# Mutating a nanobody against a Bacteroidota response regulator

The target is a Bacteroidota response regulator with CheY-like receiver, AAA-type ATPase and DNA-binding domains.

Target sequence, possibly a single domain: MKKKLNCILLVDDDEPTNFINTIILRNADISNQVMAFQWGEEALRYLTHKNGYIPQSEEYPTPDLILLDINMPKMNGWEFLEEYKKLPHELINRIKLIMLTTSINPDDEQKARSIKEVKDFFTKPLTPDGVVDIVQRHFFE

Starting nanobody, numbered sequentially along the chain: QVQLVESGGGLVQAGGSLRLSCAASGFSISKHLMYWYRQAPGKEREWVAAIHPSGDIAEYADSVKGRFTISRDNAKNTVYLQMNSLKPEDTAVYYCYVRADSRYWGQGTQVTVSA

Backbone model:
């Protein structure tokens, strides 16, 4: 049996969505930690250590999976990706970044597919079946 | 056209119960998180509850946990909020809300809890 993921990062401005997605992920028992940020800027600081967190520790693990909302205020998902691409490729290559959206938009799906750092594109909210699908496609060989 | 219409509000004594309904039209709620918010006089609108499309997973603001229950009937395209053990602090206009292709709010229903 494959080991659990170490850390999943939820980046979504909607706090109730983060609560519910955390429950779904915990019930699936696929990760040691689930962390949520309401602001893309805070998530970037976590990844880059710019706010003084300790690199790659039990307290501040590098995520295996980022679930990124497209439509956020201040820094939307696309703007987050522009900053994310600037991070060291050594860091980025260890992370599966998946974009989430409330509805299927062919333009958003096409745009997501054109960005190599984006590994997949799903509708939100998460479902138990959707979590299984993500694990099978991206972490189960 | 997307519409959310709340009903079931009214005047109730502290300790009492009310059940709010939110009838949705112009879209199906079956694939969406559905939300209740409230706004007391002179205060910011605040989140109260949210429910997953499955109906099995819900979350609540700390101030209402154990007293309020959100539910949904996807076949009727309707969301409910059962409010028990009501307090004067629960007095507010209650709004149904959804984040779909856009953000949609209902017009609200007034709940007044008297001592």
């Amino acid at each position: 049996m494959k080991k659990k993921l170490n850390c999943i990062l939820l980046v979504d401005d909607d706090e109730p969505t983060n609560f519910i997605n955390t429950i779904i992920l915990r019930n699936a028992d696929i990760s040691n930690q689930v962390m949520a940020f309401q602001w893309g800027e805070e998530a970037l600081r976590y990844l880059t250590h710019k706010n003084g967190y300790i690199p790659q520790s039990e307290e501040y693990p590098t995520p295996d999976l980022i679930l990124l909302d497209i439509n956020m205020p201040k820094m939307n998902g696309w703007e987050f990706l522009e900053e994310y691409k600037k991070l060291p490729h050594e860091l980025i290559n260890r992370i599966k970044l998946i974009m989430l959206t409330t509805s299927i938009n062919p333009d958003d799906e096409q745009k997501a597919r054109s960005i190599k750092e984006v590994k997949d594109f799903f509708t939100k909210p998460l479902t138990p079946d959707g979590v299984v699908d993500i694990v099978q496609r991206h972490f189960f060989e | 056209q997307v519409q959310l219409v709340e009903s079931g509000g009214g005047l109730v004594q502290a300790g009492g119960s009310l059940r709010l309904s939110c009838a949705a039209s112009g879209f199906s709620i079956s694939k969406h998180l559905m939300y209740w918010y409230r706004q007391a006089p002179g205060k910011e609108r605040e989140w109260v509850a949210a429910i997953h499309p499955s109906g099995d997973i819900a979350e609540y603001a700390d101030s209402v946990k154990g007293r309020f229950t959100i539910s949904r009937d996807n076949a009727k395209n309707t969301v409910y909020l059962q409010m028990n053990s009501l307090k004067p602090e629960d007095t507010a206009v209650y709004y149904c809300y959804v984040r779909a292709d856009s953000r949609y709010w209902g017009q609200g229903t007034q709940v007044t809890v008297s001592a």

All structures and binding effects described here are computed, and none has been measured.

## H32→Y + A100→L

The nanobody's H32, in CDR1, grazes target T102, while A100, in CDR3, hydrogen-bonds to that threonine through its backbone. What happens when both side chains grow?

The result is a large predicted loss, so the starting nanobody remains the working design. No reliable binding arrangement emerges. Crowding near T102 is possible, but neither mutation can be blamed individually.

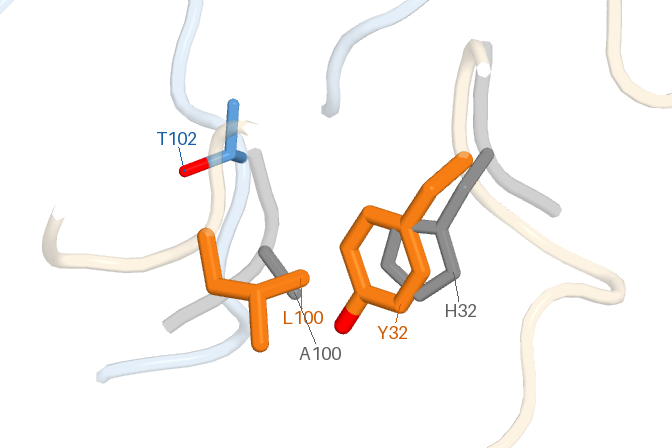
H32→Y + A100→L beside target T102, with old side chains gray, new ones orange and target residues blue. Throughout, dashed lines are the polar contacts of just the one model drawn; the text follows the consensus of the predictions, so the two can differ.

## K31→E

K31, in CDR1, lightly brushes target K124 and P125. Does reversing its charge help?

Predicted affinity falls. E31 only skims P125, and the binder's H52 stops packing against that proline. A glutamate could in principle pair with K124, but no salt bridge appears.

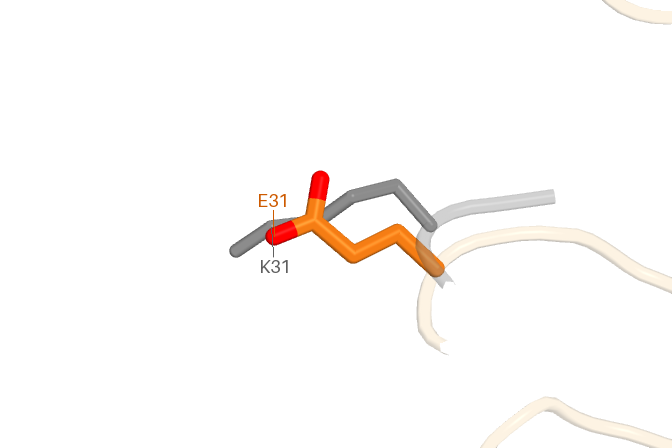
K31→E, with no target residue close enough to be drawn.

## Y35→W + I51→V

Y35, in CDR1, hydrogen-bonds to target D14 and T17 and rests against D14 and P16. I51, in CDR2, scarcely reaches target I20. How do a larger ring and a shorter branch fare?

The calculation strongly disfavors the pair and cannot place the nanobody with confidence. Tryptophan may be too bulky here, although the valine could also contribute.

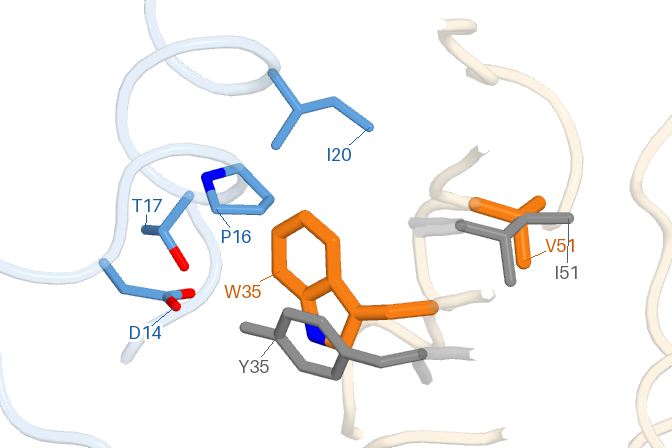
Y35→W + I51→V with target D14, P16, T17 and I20.

## E59→W + D101→S

E59, in CDR2, lies against target F19 and I23, and D101, in CDR3, just meets target S103. What follows from replacing both acids?

The modelled interaction gets much weaker, with no dependable complex. Tryptophan would seem to suit those hydrophobic helix residues, so its size, or the change at 101, may be the obstacle.

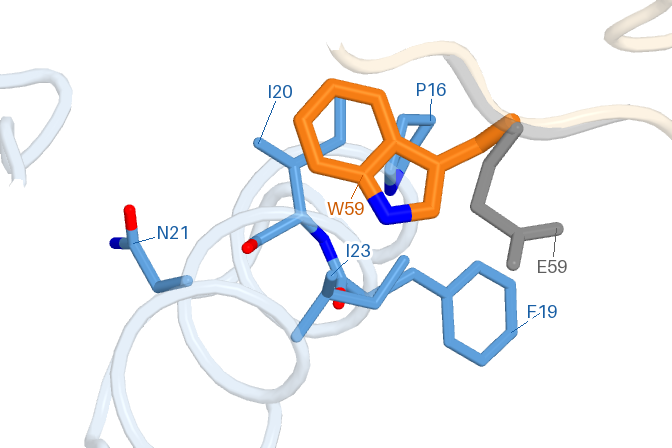
E59→W laid onto the earlier design's pose, with target P16, F19, I20, N21 and I23.

## I51→L

The binder's I51 has only glancing contact with target I20. Does moving its branch point matter?

It does, bringing a predicted loss. L51 still only grazes I20, but binder I57 loses its packing there, while binder R99 gains a salt bridge to target D12. Position 51 may act indirectly, by shaping CDR2.

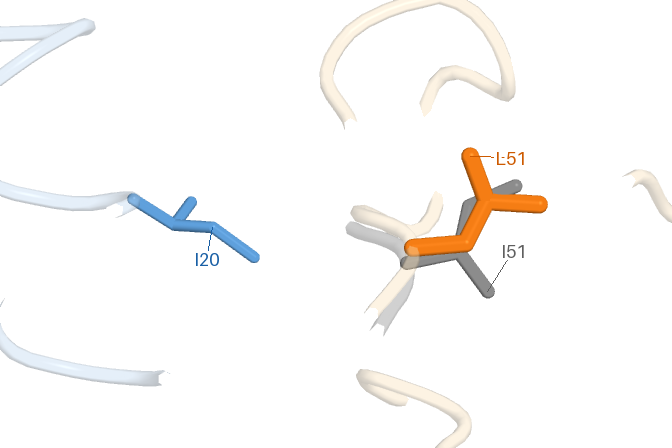
I51→L next to target I20.

## Y35→H + D101→T

Binder Y35 engages target D14, P16 and T17, whereas binder D101 hardly touches target S103. How does a smaller ring do alongside a neutral threonine?

Predicted affinity falls sharply. H35 keeps the P16 packing but neither hydrogen bond, T101 brushes target T102, and binder R99 picks up target D12. The missing bonds might matter, but this design does not isolate them.

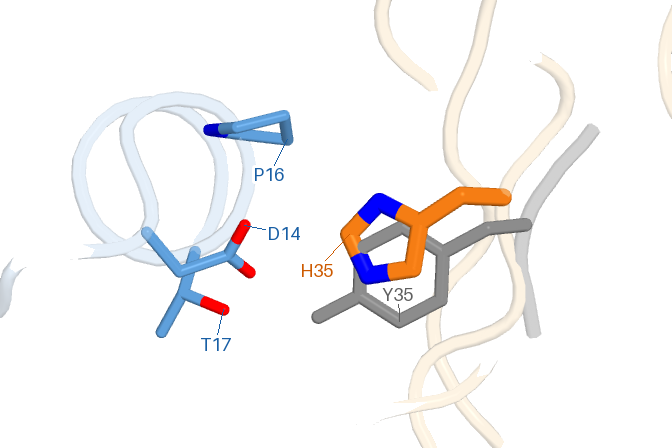
Y35→H with target D14, P16 and T17.

## R103→L

R103, in CDR3, forms a salt bridge with target D13. What is the effect of an uncharged leucine?

Predicted affinity is about unchanged, and the mutation is not kept. L103 finds no lasting contact, and binder R99 loses its hydrogen bond to the backbone of target N71. The bridge from 103 seems dispensable, perhaps because R99 also pairs with D13.

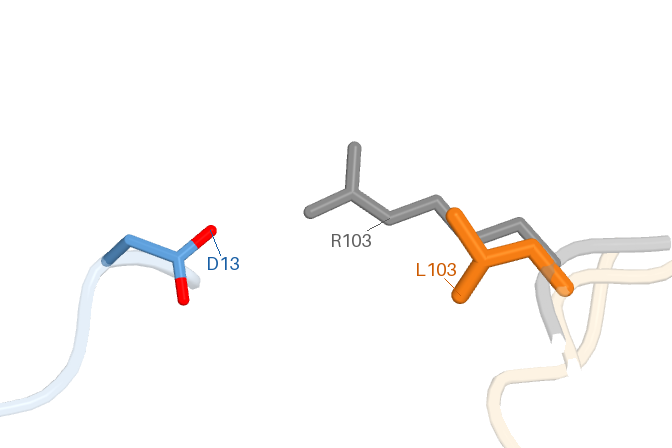
R103→L beside target D13.

## L33→M + Y35→R

In CDR1, L33 sits against target T17, I20 and P125, and Y35 hydrogen-bonds to target D14 and T17. What do two long, flexible replacements do?

The modelled interaction stays about as strong, leaving the working design as it is. M33 contacts target P16, T17 and I20, while R35 forms a salt bridge with D14 and a hydrogen bond with T17. These contacts may simply offset those given up.

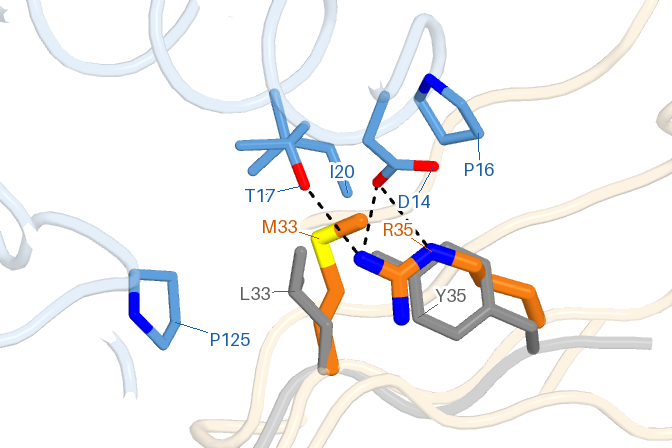
L33→M + Y35→R with target D14, P16, T17, I20 and P125.

## R99→Y

R99, in CDR3, pairs with target D13 and hydrogen-bonds to the backbone of N71, but lies near the target's positive K124. Is a neutral aromatic preferable?

A large predicted loss follows, and the binding mode becomes uncertain. The salt bridge probably outweighs any repulsion from K124, and a rigid ring may also fit poorly.

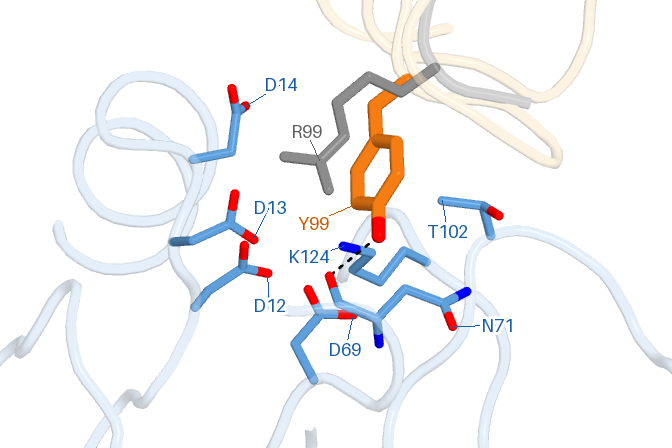
R99→Y among target residues including D13, N71 and K124.

## I57→L

I57, in CDR2, nestles against I20, I23 and I24 on a target helix. Can its isomer take its place?

Leucine is heavily disfavored by the calculation, which settles on no convincing complex. Both residues are hydrophobic, so this patch likely depends on isoleucine's particular shape.

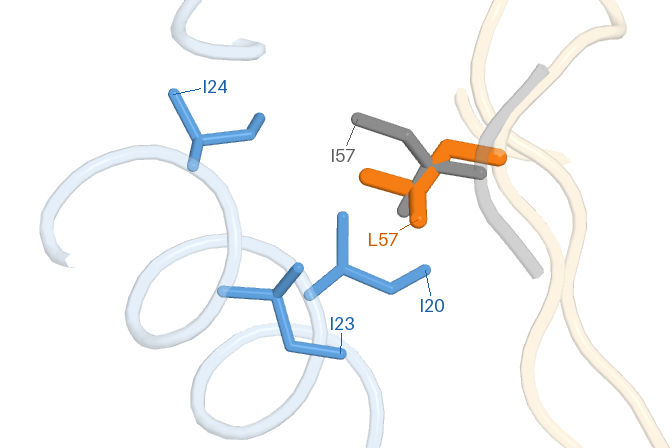
I57→L with target I20, I23 and I24.

## L33→I

Binder L33 contacts target T17, I20 and P125. How does the opposite isomer swap fare here?

Predicted affinity falls steeply, and the new contacts cannot be assigned reliably. Branching next to the backbone may fit badly among the neighbors this working design provides.

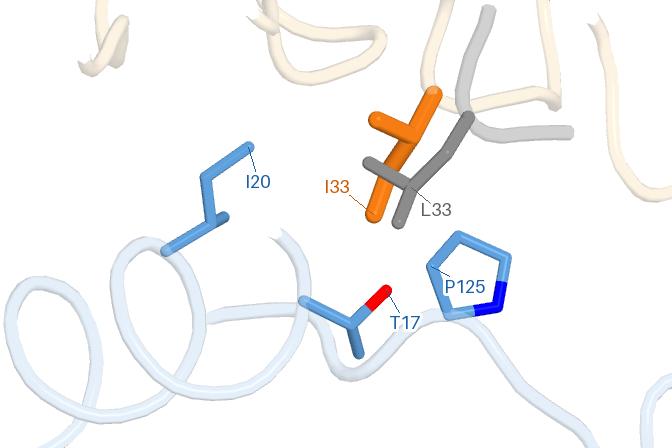
L33→I with target T17, I20 and P125.

## H32→D + I51→L

Binder H32 and I51 only skim target T102 and I20, respectively. What comes of combining an acid at 32 with leucine at 51?

The modelled interaction gets far weaker, with no trustworthy placement. I51→L is already disfavored alone, and the aspartate seems to add to the cost, though the contacts do not show how.

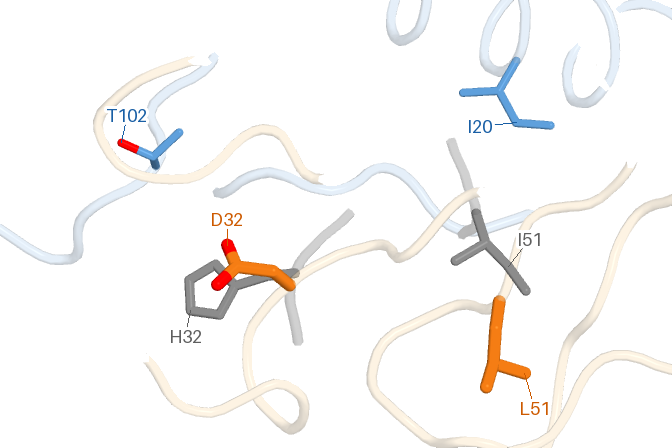
H32→D + I51→L with target I20 and T102.

## L33→F + P53→D

Binder L33 and the CDR2 residue P53 both lean on target P125, with L33 also reaching T17 and I20. Does this surface accept a ring and an acid?

The predicted loss is large, and no clear pose survives. Phenylalanine may crowd the site, or aspartate may loosen the loop while setting a charge against a nonpolar surface.

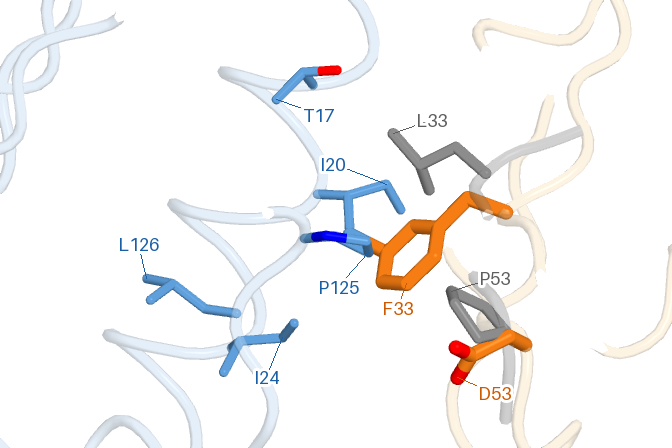
L33→F + P53→D with target T17, I20, I24, P125 and L126.

## Y35→S

Binder Y35 packs against target D14 and P16 and hydrogen-bonds to D14 and T17. What happens when it shrinks to serine?

Predicted affinity rises, and this becomes the working design. S35 keeps only the P16 contact, but binder L33 and framework Y37 now also meet P16, and binder A50 reaches target I20. L33 lets go of T17, and binder E59 of target F19. Removing the ring plausibly lets neighbors settle against the helix, repaying the lost hydrogen bonds.

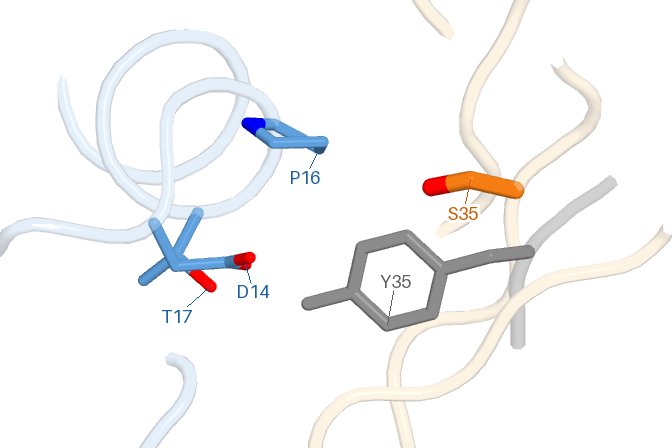
Y35→S with target D14, P16 and T17.

## S35→W + A58→M

The binder's new S35 touches target P16, while A58, in CDR2, brushes target I20 and I23. What does added bulk at both sites do?

The calculation strongly disfavors it and finds no credible arrangement. Both designs containing W35 fare badly, consistent with crowding, though neither tests tryptophan alone.

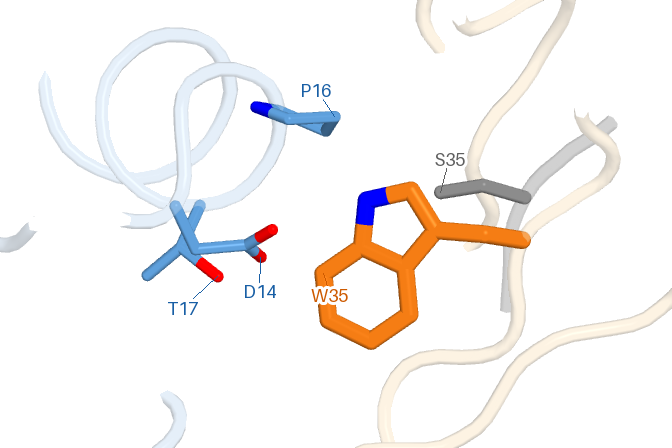
S35→W with target D14, P16 and T17.

## L33→V + H52→L

Binder L33 now rests on target P16 and I20. H52, in CDR2, contacts target I20 and P125 and hydrogen-bonds to the backbone of L126. How do valine and leucine compare?

They make the modelled interaction much weaker. V33 packs only against P125, and L52 meets target I20, I24 and P125 without the hydrogen bond. Binder I57 also loses I20 and I24. The missing bond and disturbed helix packing could each contribute.

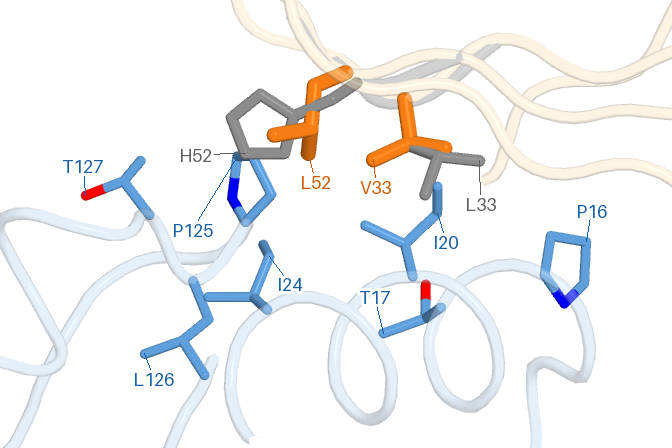
L33→V + H52→L with target residues including P16, I20, I24, P125 and L126.

## Y97→W

Y97, in CDR3, hydrogen-bonds to target D14. Does a larger aromatic donor change anything?

The calculation shows little preference, so tyrosine stays. W97 preserves the bond. Binder R99 and R103 trade contacts with D14 for contacts with target N71, and binder A50 loses target I20, shifts that appear to balance out.

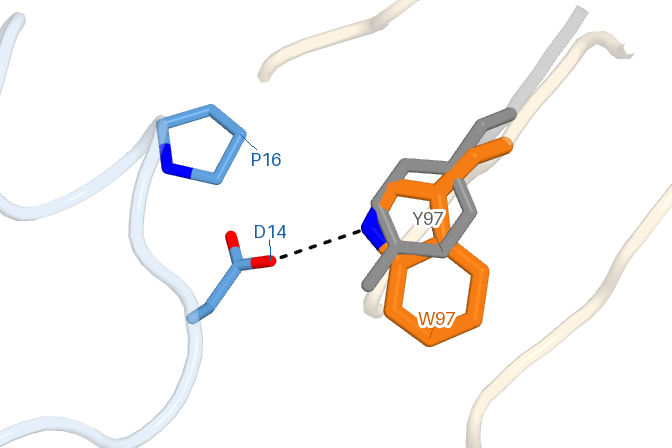
Y97→W with target D14 and P16.

## L33→I + A100→L

Binder L33 lies against target P16 and I20, and the backbone of binder A100 hydrogen-bonds to target T102. How do these previously tried mutations behave together, with S35 present?

They yield a predicted gain, and both enter the working design. I33 packs against target T17, I20 and P125, L100 merely grazes T102, and binder Y97 adds contact with P16. Since L33→I alone is strongly disfavored beside Y35, serine may make room for the branch. Leucine's share of the gain cannot be separated, however.

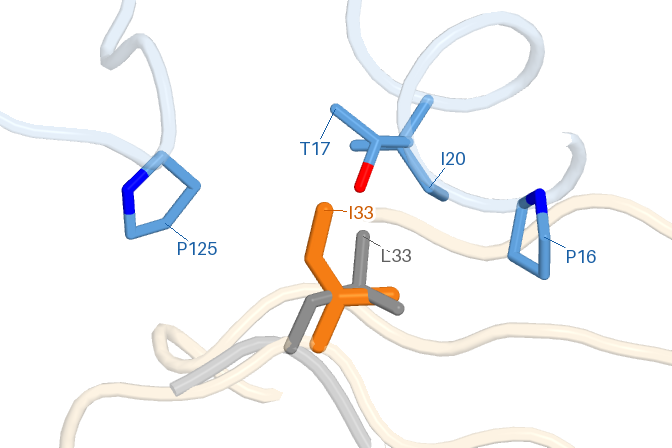
L33→I with target P16, T17, I20 and P125.

## L33→I + Y35→S + A100→L

The best design overall carries these three mutations, for a large predicted gain over the start and a confidently modelled interface.

Its sequence is: QVQLVESGGGLVQAGGSLRLSCAASGFSISKHIMSWYRQAPGKEREWVAAIHPSGDIAEYADSVKGRFTISRDNAKNTVYLQMNSLKPEDTAVYYCYVRLDSRYWGQGTQVTVSA

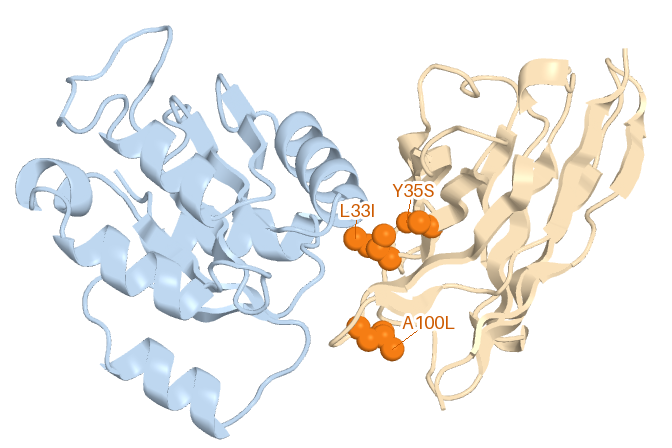
The whole final complex, with the target pale blue, the binder pale orange and the side chains from L33→I + Y35→S + A100→L as orange spheres.

## What this target wants from a binder

The predictions favor closely fitted, largely nonpolar packing against the target helix from P16 to I24 and the loop at P125. Binder I33, Y37, W47, A50, P53 and I57 supply much of it. Shape matters: isoleucine is preferred to leucine at 51 and 57, whereas at 33 it is favored only in the design that also has S35 and L100. A small serine is the best option tried at 35, even at the price of hydrogen bonds.

The favored polar contacts come from binder R99 at target D13, an aromatic donor at 97 facing target D14, and binder H52 at the backbone of target L126. Arginine at 103 appears more expendable than at 99.

The calculations argue against tyrosine at binder position 99 and glutamate at 31. Less certainly, because they occur only in paired mutations, they also disfavor bulky replacements such as F33, W35 and W59, leucine at 52, and aspartate at 32 or 53.